Substitutions in a minibinder against a DUF721 domain-containing protein

The binder covers a largely helical surface near the amino terminus of its target, a DUF721 domain-containing protein from Bacteroidota. Nonpolar side chains lie there among lysines and glutamates.

Target sequence: MGKGNEYTLKEAIEAMLHAYKLDGKLSEVKLIGTWEKVMGPAIQKYTRKIFIRNRVLYVELASAVLREELSYGKSKIVQSLNEECGGQIIDDIVLT

Starting binder sequence: MDEEFKKEIKEILRLLKALWEQTKGSDPKVAKFLERIIDFLEEGLETGEVSVKELIEIIKEEQ

Co-folded model of the target and the binder:
Amino acid sequence: MGKGNEYTLKEAIEAMLHAYKLDGKLSEVKLIGTWEKVMGPAIQKYTRKIFIRNRVLYVELASAVLREELSYGKSKIVQSLNEECGGQIIDDIVLT
Amino acid sequence: MDEEFKKEIKEILRLLKALWEQTKGSDPKVAKFLERIIDFLEEGLETGEVSVKELIEIIKEEQ
């Protein structure tokens, strides 16, 4: 992009985020925001805490039964979340 | 202002606020900068005008 060209609002914000090395955190925010869409409102209802650290999604669930059920499909969950965001953002999920 | 532009500003604000939440404990300087950008955009929604040129100048000041 030429430095003398006019920026759109989106371009200015994206360039800023890249310059401050926040584009990775933006991807994480987007992935966390898809949790309900991918897993459904019932699972979202029992989700107490959700965050990413070192490419691992940590999800605190208020139901031991749900935690056990989801543990059998962790690979599929990781794949579905990454696919929804159009990238490879997380490598694993930890259910706590 | 244009409704599509207004919608774009609101979407950007949502993302910036989420980033602010993630940085306010770990990188206070970045969090303060994000607050300034958030404030600028929110003021623009209230006044009905957001200048991308002014936004770029604010970004350049912090570099």

The binder has 63 residues and three helices. All structures and binding changes described here are computed, not measured. Each variant is built on and compared with the reference, meaning the best design so far, and every substitution is in the binder.

1. Relative to the starting design, changing leucine 34 to isoleucine and glutamate 62 to serine leaves the predicted association about the same. Ile34, in helix 2, only grazes target Leu22. Ser62, in helix 3, retains a backbone hydrogen bond to target Tyr20, a kind of bond that need not depend on the binder's side chain. The reference stands.

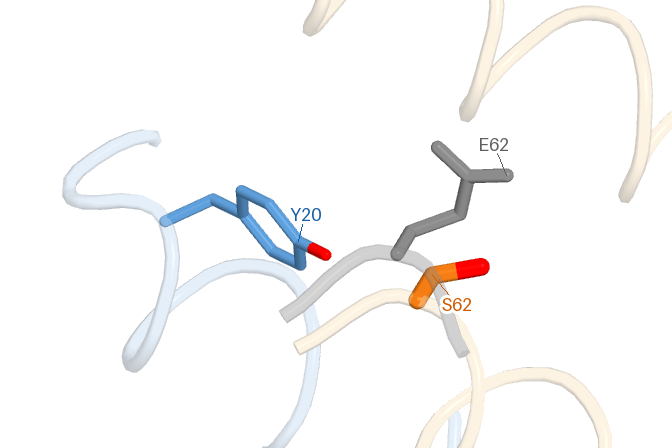
Glutamate 62 to serine beside target Tyr20, with the old side chain gray, the new one orange and the target blue. Dashes in these pictures mark polar contacts in a single prediction; the description keeps to bonds found in a majority of the models.

2. A variant with isoleucine 12 to tryptophan and glutamine 22 to methionine should come out far ahead, and it becomes the reference. In helix 1, Trp12 keeps the isoleucine's contacts with target Leu9, Lys10 and Ile13 and extends to Glu14 and Leu26. Met22 settles against target Lys25, which glutamine only brushed. Both plausibly bury more nonpolar surface, outweighing losses that include binder Glu8's hydrogen bond to the backbone of target Lys10.

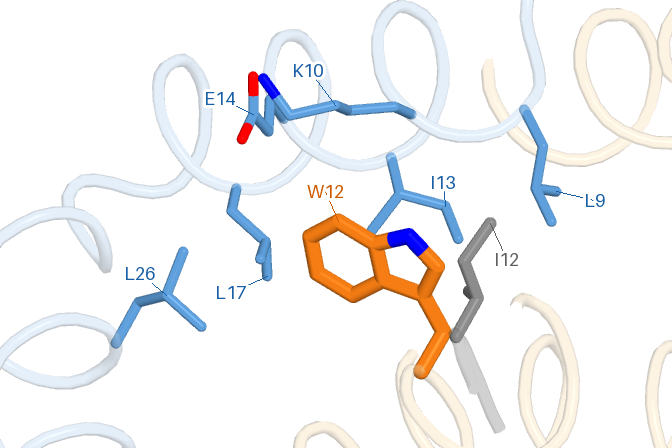
Isoleucine 12 to tryptophan with target Leu9, Lys10, Ile13, Glu14, Leu17 and Leu26.

3. If glutamate 8 is changed to lysine and alanine 18 to leucine, predicted binding drops sharply. Lys8 nearly loses the glutamate's contact with target Leu9 and may bring positive charge close to target Lys10. Leu18 meets target Val29, as alanine did, so its bulk finds no new partner. Either substitution could be responsible, and neither is kept.

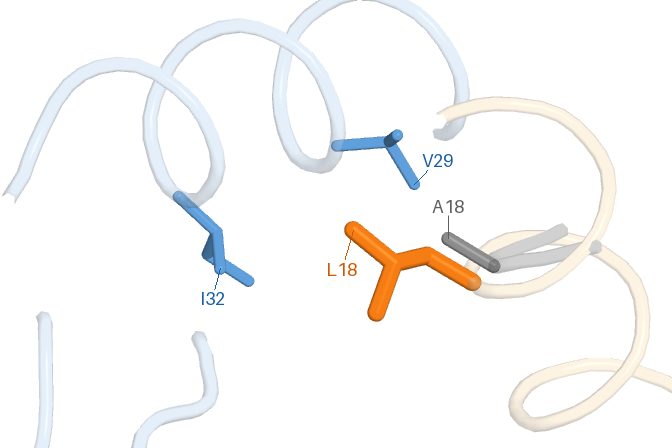
Alanine 18 to leucine with target Val29 and Ile32.

4. Changing isoleucine 9 to valine, leucine 15 to valine and alanine 18 to leucine weakens the modelled association. Val9 sits closer to target Leu9, but the shorter Val15 gives up target Leu26 and Lys30 for Val29. That lost reach may be costly, although Leu18, shared with variant 3, is also suspect. The reference is retained.

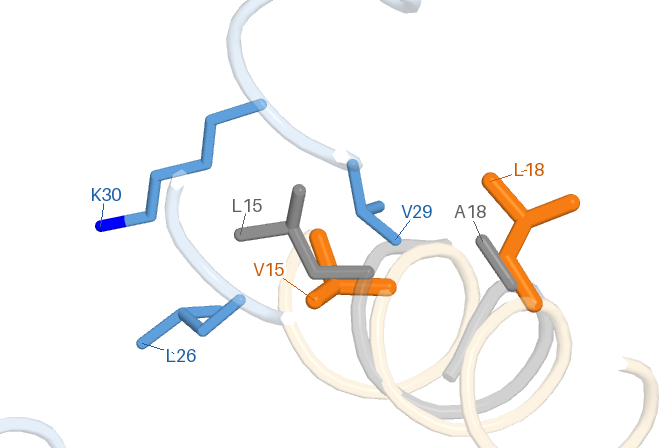
Leucine 15 to valine and alanine 18 to leucine with target Leu26, Val29 and Lys30.

5. With glutamate 8 to glutamine and threonine 23 to leucine, the binder is expected to finish level with the reference. Gln8 draws away from target Leu9, while Leu23 rests on target Leu22 and Lys25, where threonine made only light contact with the leucine. The changes may offset each other or both matter little, and neither is carried forward.

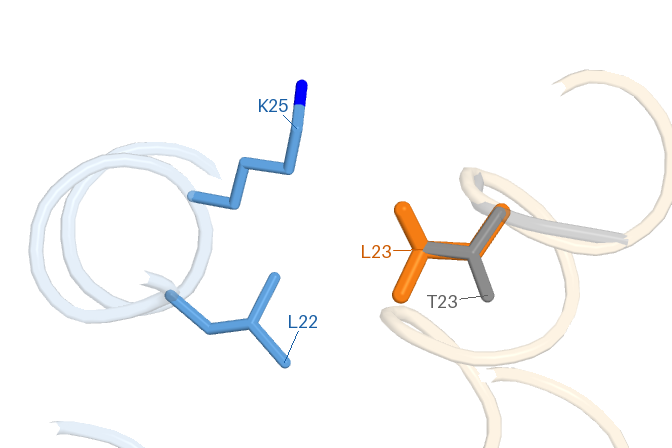
Threonine 23 to leucine with target Leu22 and Lys25.

6. When arginine 14 becomes glutamate, valine 30 phenylalanine and phenylalanine 33 tyrosine, computed binding falls steeply. Glu14 loses a faint contact with target Gly33. Tyr33 stays on target Met16 and Tyr20, and Phe30 now presses on both and on target Leu22. Meanwhile binder Leu19 loses target Leu17 and Leu26, suggesting that bulk in helix 2 dislodges helix 1. The variant is set aside.

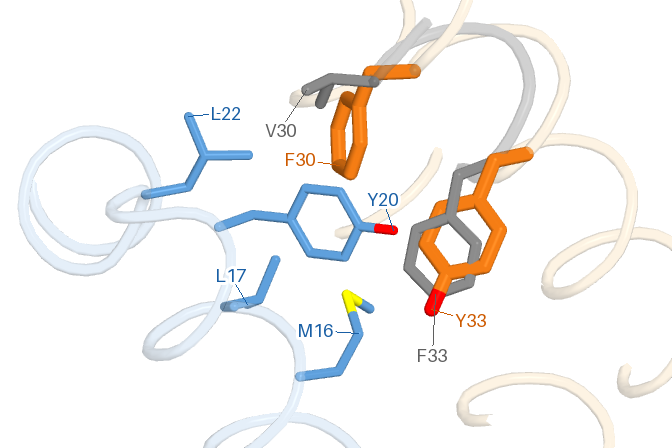
Valine 30 to phenylalanine and phenylalanine 33 to tyrosine with target Met16, Leu17, Tyr20 and Leu22.

7. Changing leucine 19 to asparagine and valine 52 to phenylalanine greatly weakens the predicted association. No reliable bound arrangement emerges, so only the old contacts offer clues. Leu19 lies among target Leu17, Lys25, Leu26 and Val29, an oily setting that probably suits an amide poorly. Val52 fits against target Thr8 and Leu9, where a ring may lack room. The reference stays.

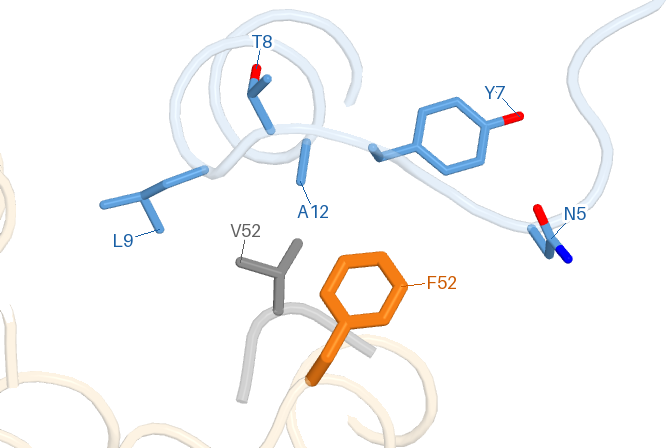
Valine 52 to phenylalanine, laid onto the earlier design's pose, with target Asn5, Tyr7, Thr8, Leu9 and Ala12.

8. A variant carrying valine 30 to serine and isoleucine 59 to phenylalanine should come out ahead, and both substitutions enter the reference. Ser30, like valine, only skims target Tyr20 and Leu22. In helix 3, Phe59 extends the isoleucine's contact with target Met16 to Ala19 and Tyr20, while binder Leu34 and Leu55 gain target Leu22 and Met16, respectively. The broad ring is the likelier contributor, though it is not tested alone.

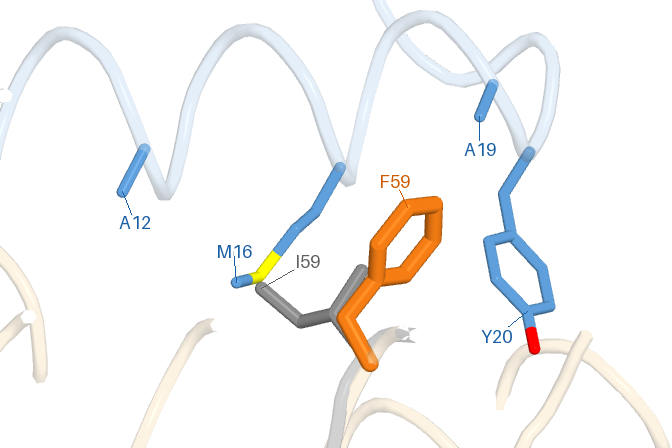
Isoleucine 59 to phenylalanine with target Ala12, Met16, Ala19 and Tyr20.

9. If arginine 14 is replaced by leucine and alanine 18 by isoleucine, predicted binding goes down. Leu14 drops the arginine's marginal contact with target Gly33, and Ile18 remains on target Val29. The contacts explain little, but a larger residue at position 18 again accompanies a decline, hinting at limited space. Neither substitution is kept.

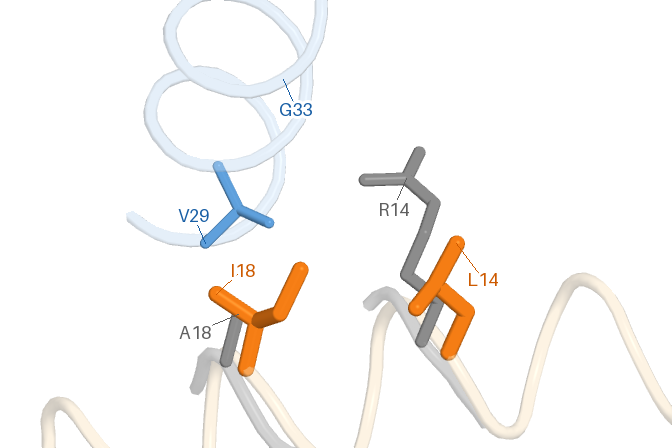
Alanine 18 to isoleucine and arginine 14 to leucine with target Val29 and Gly33.

10. Changing glutamate 11 to leucine, leucine 19 to histidine and phenylalanine 33 to leucine severely weakens the computed association. The complex cannot be placed with confidence. Glu11 has no stable partner to lose, but histidine introduces polarity where Leu19 meets the target's leucines, and Leu33 removes the ring covering target Met16 and Tyr20. Either could unseat the binder, and the reference is unchanged.

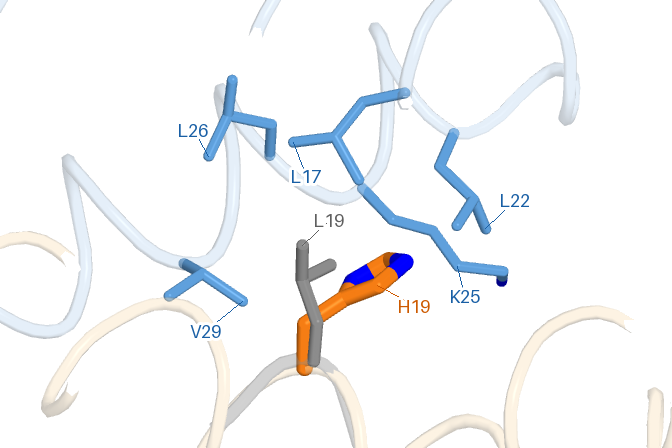
Leucine 19 to histidine, laid onto the earlier design's pose, with target Leu17, Leu22, Lys25, Leu26 and Val29.

11. With lysine 29 to tryptophan, leucine 55 to tyrosine and phenylalanine 59 to valine, the binder is expected to fall far behind. Trp29, like lysine, hardly reaches target Tyr20. Tyr55 shifts from target Met16 to Ala12 and Ile13, and Val59 keeps Met16 but loses Ala19 and Tyr20. Binder Glu8 and Trp12 also leave target Leu9, so repacking helix 3 seems to disturb helix 1. The variant is dropped.

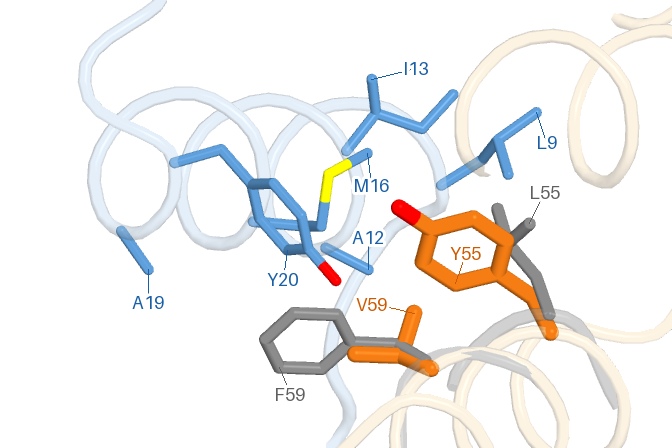
Leucine 55 to tyrosine and phenylalanine 59 to valine with target Leu9, Ala12, Ile13, Met16, Ala19 and Tyr20.

12. When leucine 19 becomes isoleucine, leucine 41 phenylalanine and glutamate 62 histidine, predicted binding holds roughly steady. Ile19 trades target Val29 for Leu22 while keeping Leu17, Lys25 and Leu26, apparently a fair exchange of nonpolar partners. Phe41 closes on target Leu9 and Ile13, and His62 makes a backbone hydrogen bond to target Tyr20. These additions bring no evident benefit, so the reference remains.

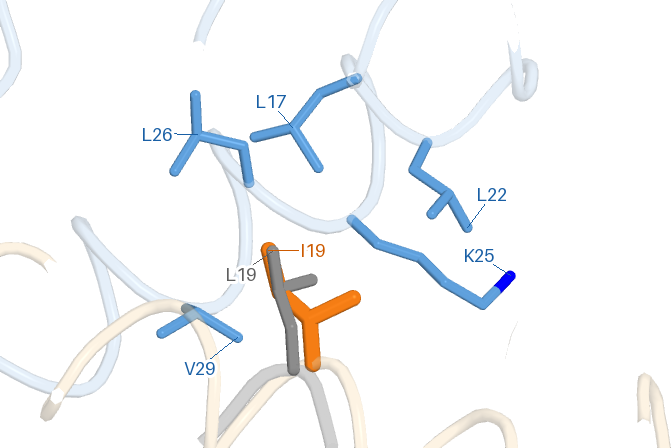
Leucine 19 to isoleucine with target Leu17, Leu22, Lys25, Leu26 and Val29.

13. Changing phenylalanine 5 to tyrosine, alanine 18 to glycine and leucine 19 to isoleucine strengthens the modelled association, giving a new reference. Tyr5 keeps a ring on target Leu9, Gly18 withdraws from target Val29, and Ile19 repeats its exchange of Val29 for Leu22. Binder Met22 now reaches Val29, and binder Thr23 meets target Lys25. Glycine may let helix 1 settle more favorably despite its usual cost to helix stability, but no substitution can claim the gain alone.

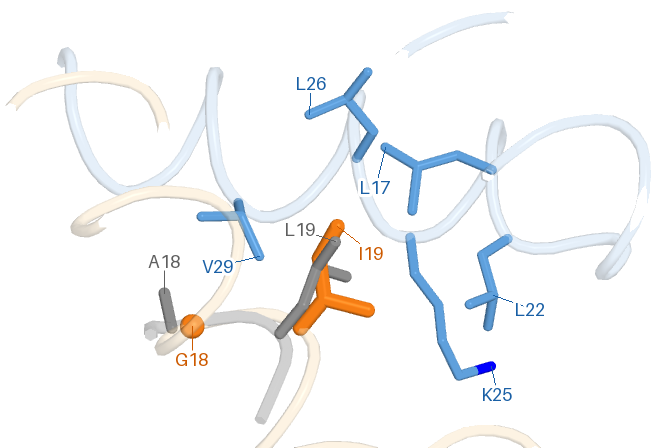
Leucine 19 to isoleucine and alanine 18 to glycine with target Leu17, Leu22, Lys25, Leu26 and Val29.

14. A variant with leucine 34 to methionine and lysine 53 to isoleucine should come out about even with the reference. The flexible Met34 keeps target Leu22 and also reaches Leu17, while position 53 stays clear of the target. Binder Leu16 and Ile19 already cover target Leu17, which may be why reaching it adds little. Neither substitution is adopted.

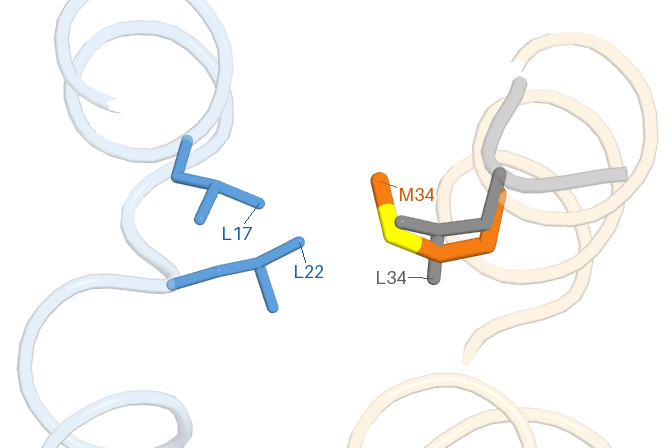
Leucine 34 to methionine with target Leu17 and Leu22.

15. If glutamate 8 is changed to aspartate and valine 52 to isoleucine, predicted binding scarcely moves. The shorter Asp8 loses target Leu9, and Ile52 keeps that leucine but releases target Tyr7 and Thr8. These peripheral contacts appear dispensable, at least with such conservative replacements. The reference stands.

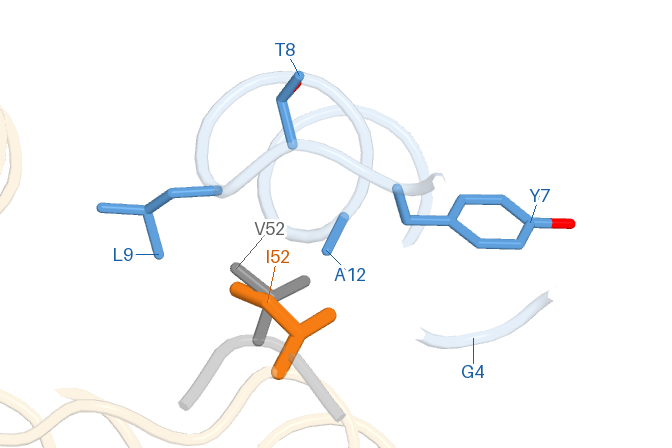
Valine 52 to isoleucine with target Gly4, Tyr7, Thr8, Leu9 and Ala12.

16. Changing glutamate 8 to methionine and leucine 55 to alanine weakens the computed association. Met8 stays on target Leu9, but Ala55 only just reaches target Met16, against which leucine fitted closely. Binder Tyr5 and Trp12 lose target Leu9 as Leu41 and Val50 take it up, and binder Ile37 meets Met16. The pattern suggests imperfect repacking around a cavity, and the variant is not kept.

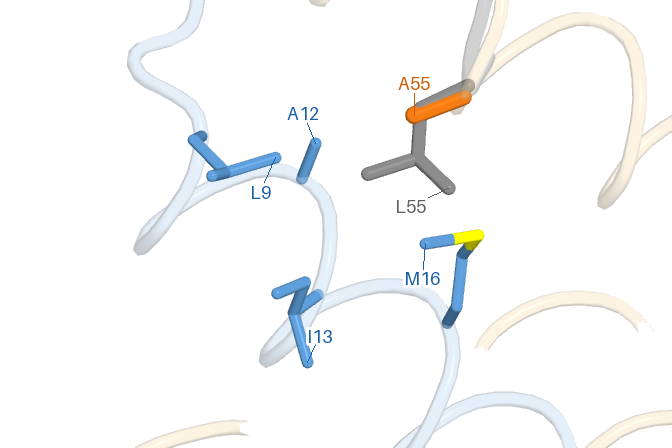
Leucine 55 to alanine with target Leu9, Ala12, Ile13 and Met16.

17. With tyrosine 5 to leucine and isoleucine 19 to tyrosine, the binder is expected to trail the reference by a wide margin. Leu5 retains little contact with target Leu9. Tyr19 trades target Lys25 for Val29 and forms a hydrogen bond to the backbone of target Leu22, yet binder Trp12 loses target Leu9 and Leu26. The large ring may lever helix 1 out of position at a cost the bond cannot repay. The reference holds.

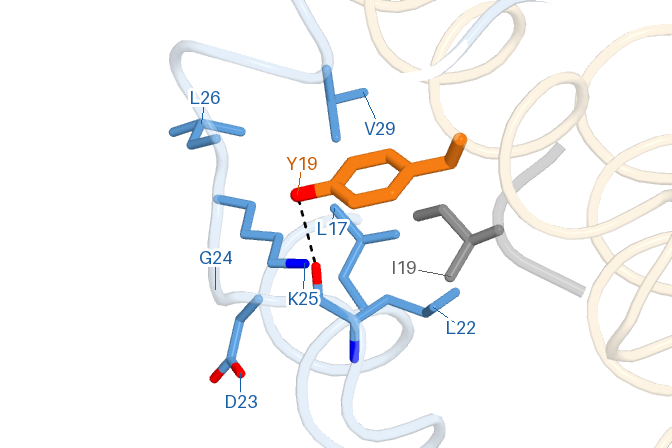
Isoleucine 19 to tyrosine with target Leu17, Leu22, Asp23, Gly24, Lys25, Leu26 and Val29.

18. When tryptophan 12 becomes phenylalanine and isoleucine 19 valine, predicted binding declines. Phe12 keeps target Leu9, Lys10 and Ile13 but no longer reaches Glu14 or Leu26, and Val19 loses target Leu17. Both residues remain nonpolar, so the likely shortcoming is size. Neither is carried forward.

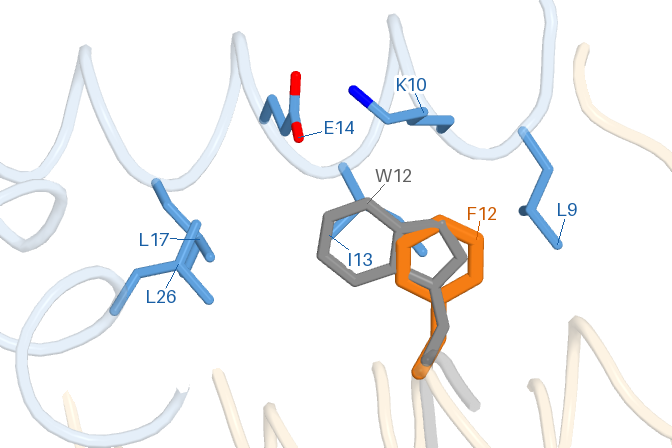
Tryptophan 12 to phenylalanine with target Leu9, Lys10, Ile13, Glu14, Leu17 and Leu26.

The best design overall is variant 13, predicted to bind far better than the starting design, with a confidently modelled interface. It carries Tyr5, Trp12, Gly18, Ile19, Met22, Ser30 and Phe59.

Final binder sequence: MDEEYKKEIKEWLRLLKGIWEMTKGSDPKSAKFLERIIDFLEEGLETGEVSVKELIEIFKEEQ

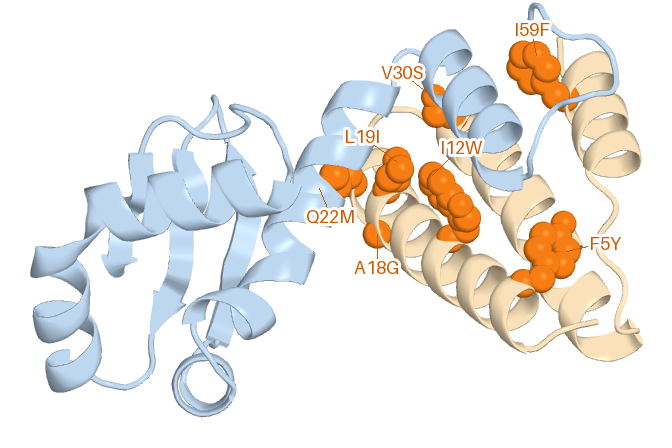
The final complex, with the target pale blue, the binder pale orange and side chains that differ from the start as orange spheres.

For this target, the predictions favor closely fitted nonpolar side chains, although every substitution is judged in combination with others. On binder helix 1, they favor tryptophan at position 12, spanning target Leu9 to Leu26, and isoleucine or leucine at 19, among target Leu17, Lys25 and Leu26. These are supported by an aromatic ring at 5, leucine at 15, methionine at 22 and a very small residue at 18, facing target Val29. On helices 2 and 3, they favor phenylalanines at 33 and 59 over target Met16 and Tyr20, with leucine at 55, a small residue at 30 and valine or isoleucine at 52.

The same predictions argue against polar, aromatic or undersized residues at binder position 19, added bulk at 18, rings at 30 or 52, and shrinking 12, 15, 55 or 59. Positions 34 and 62 appear more forgiving. Above all, they disfavor new contacts that come at the expense of helix 1's fit against the target's leucines.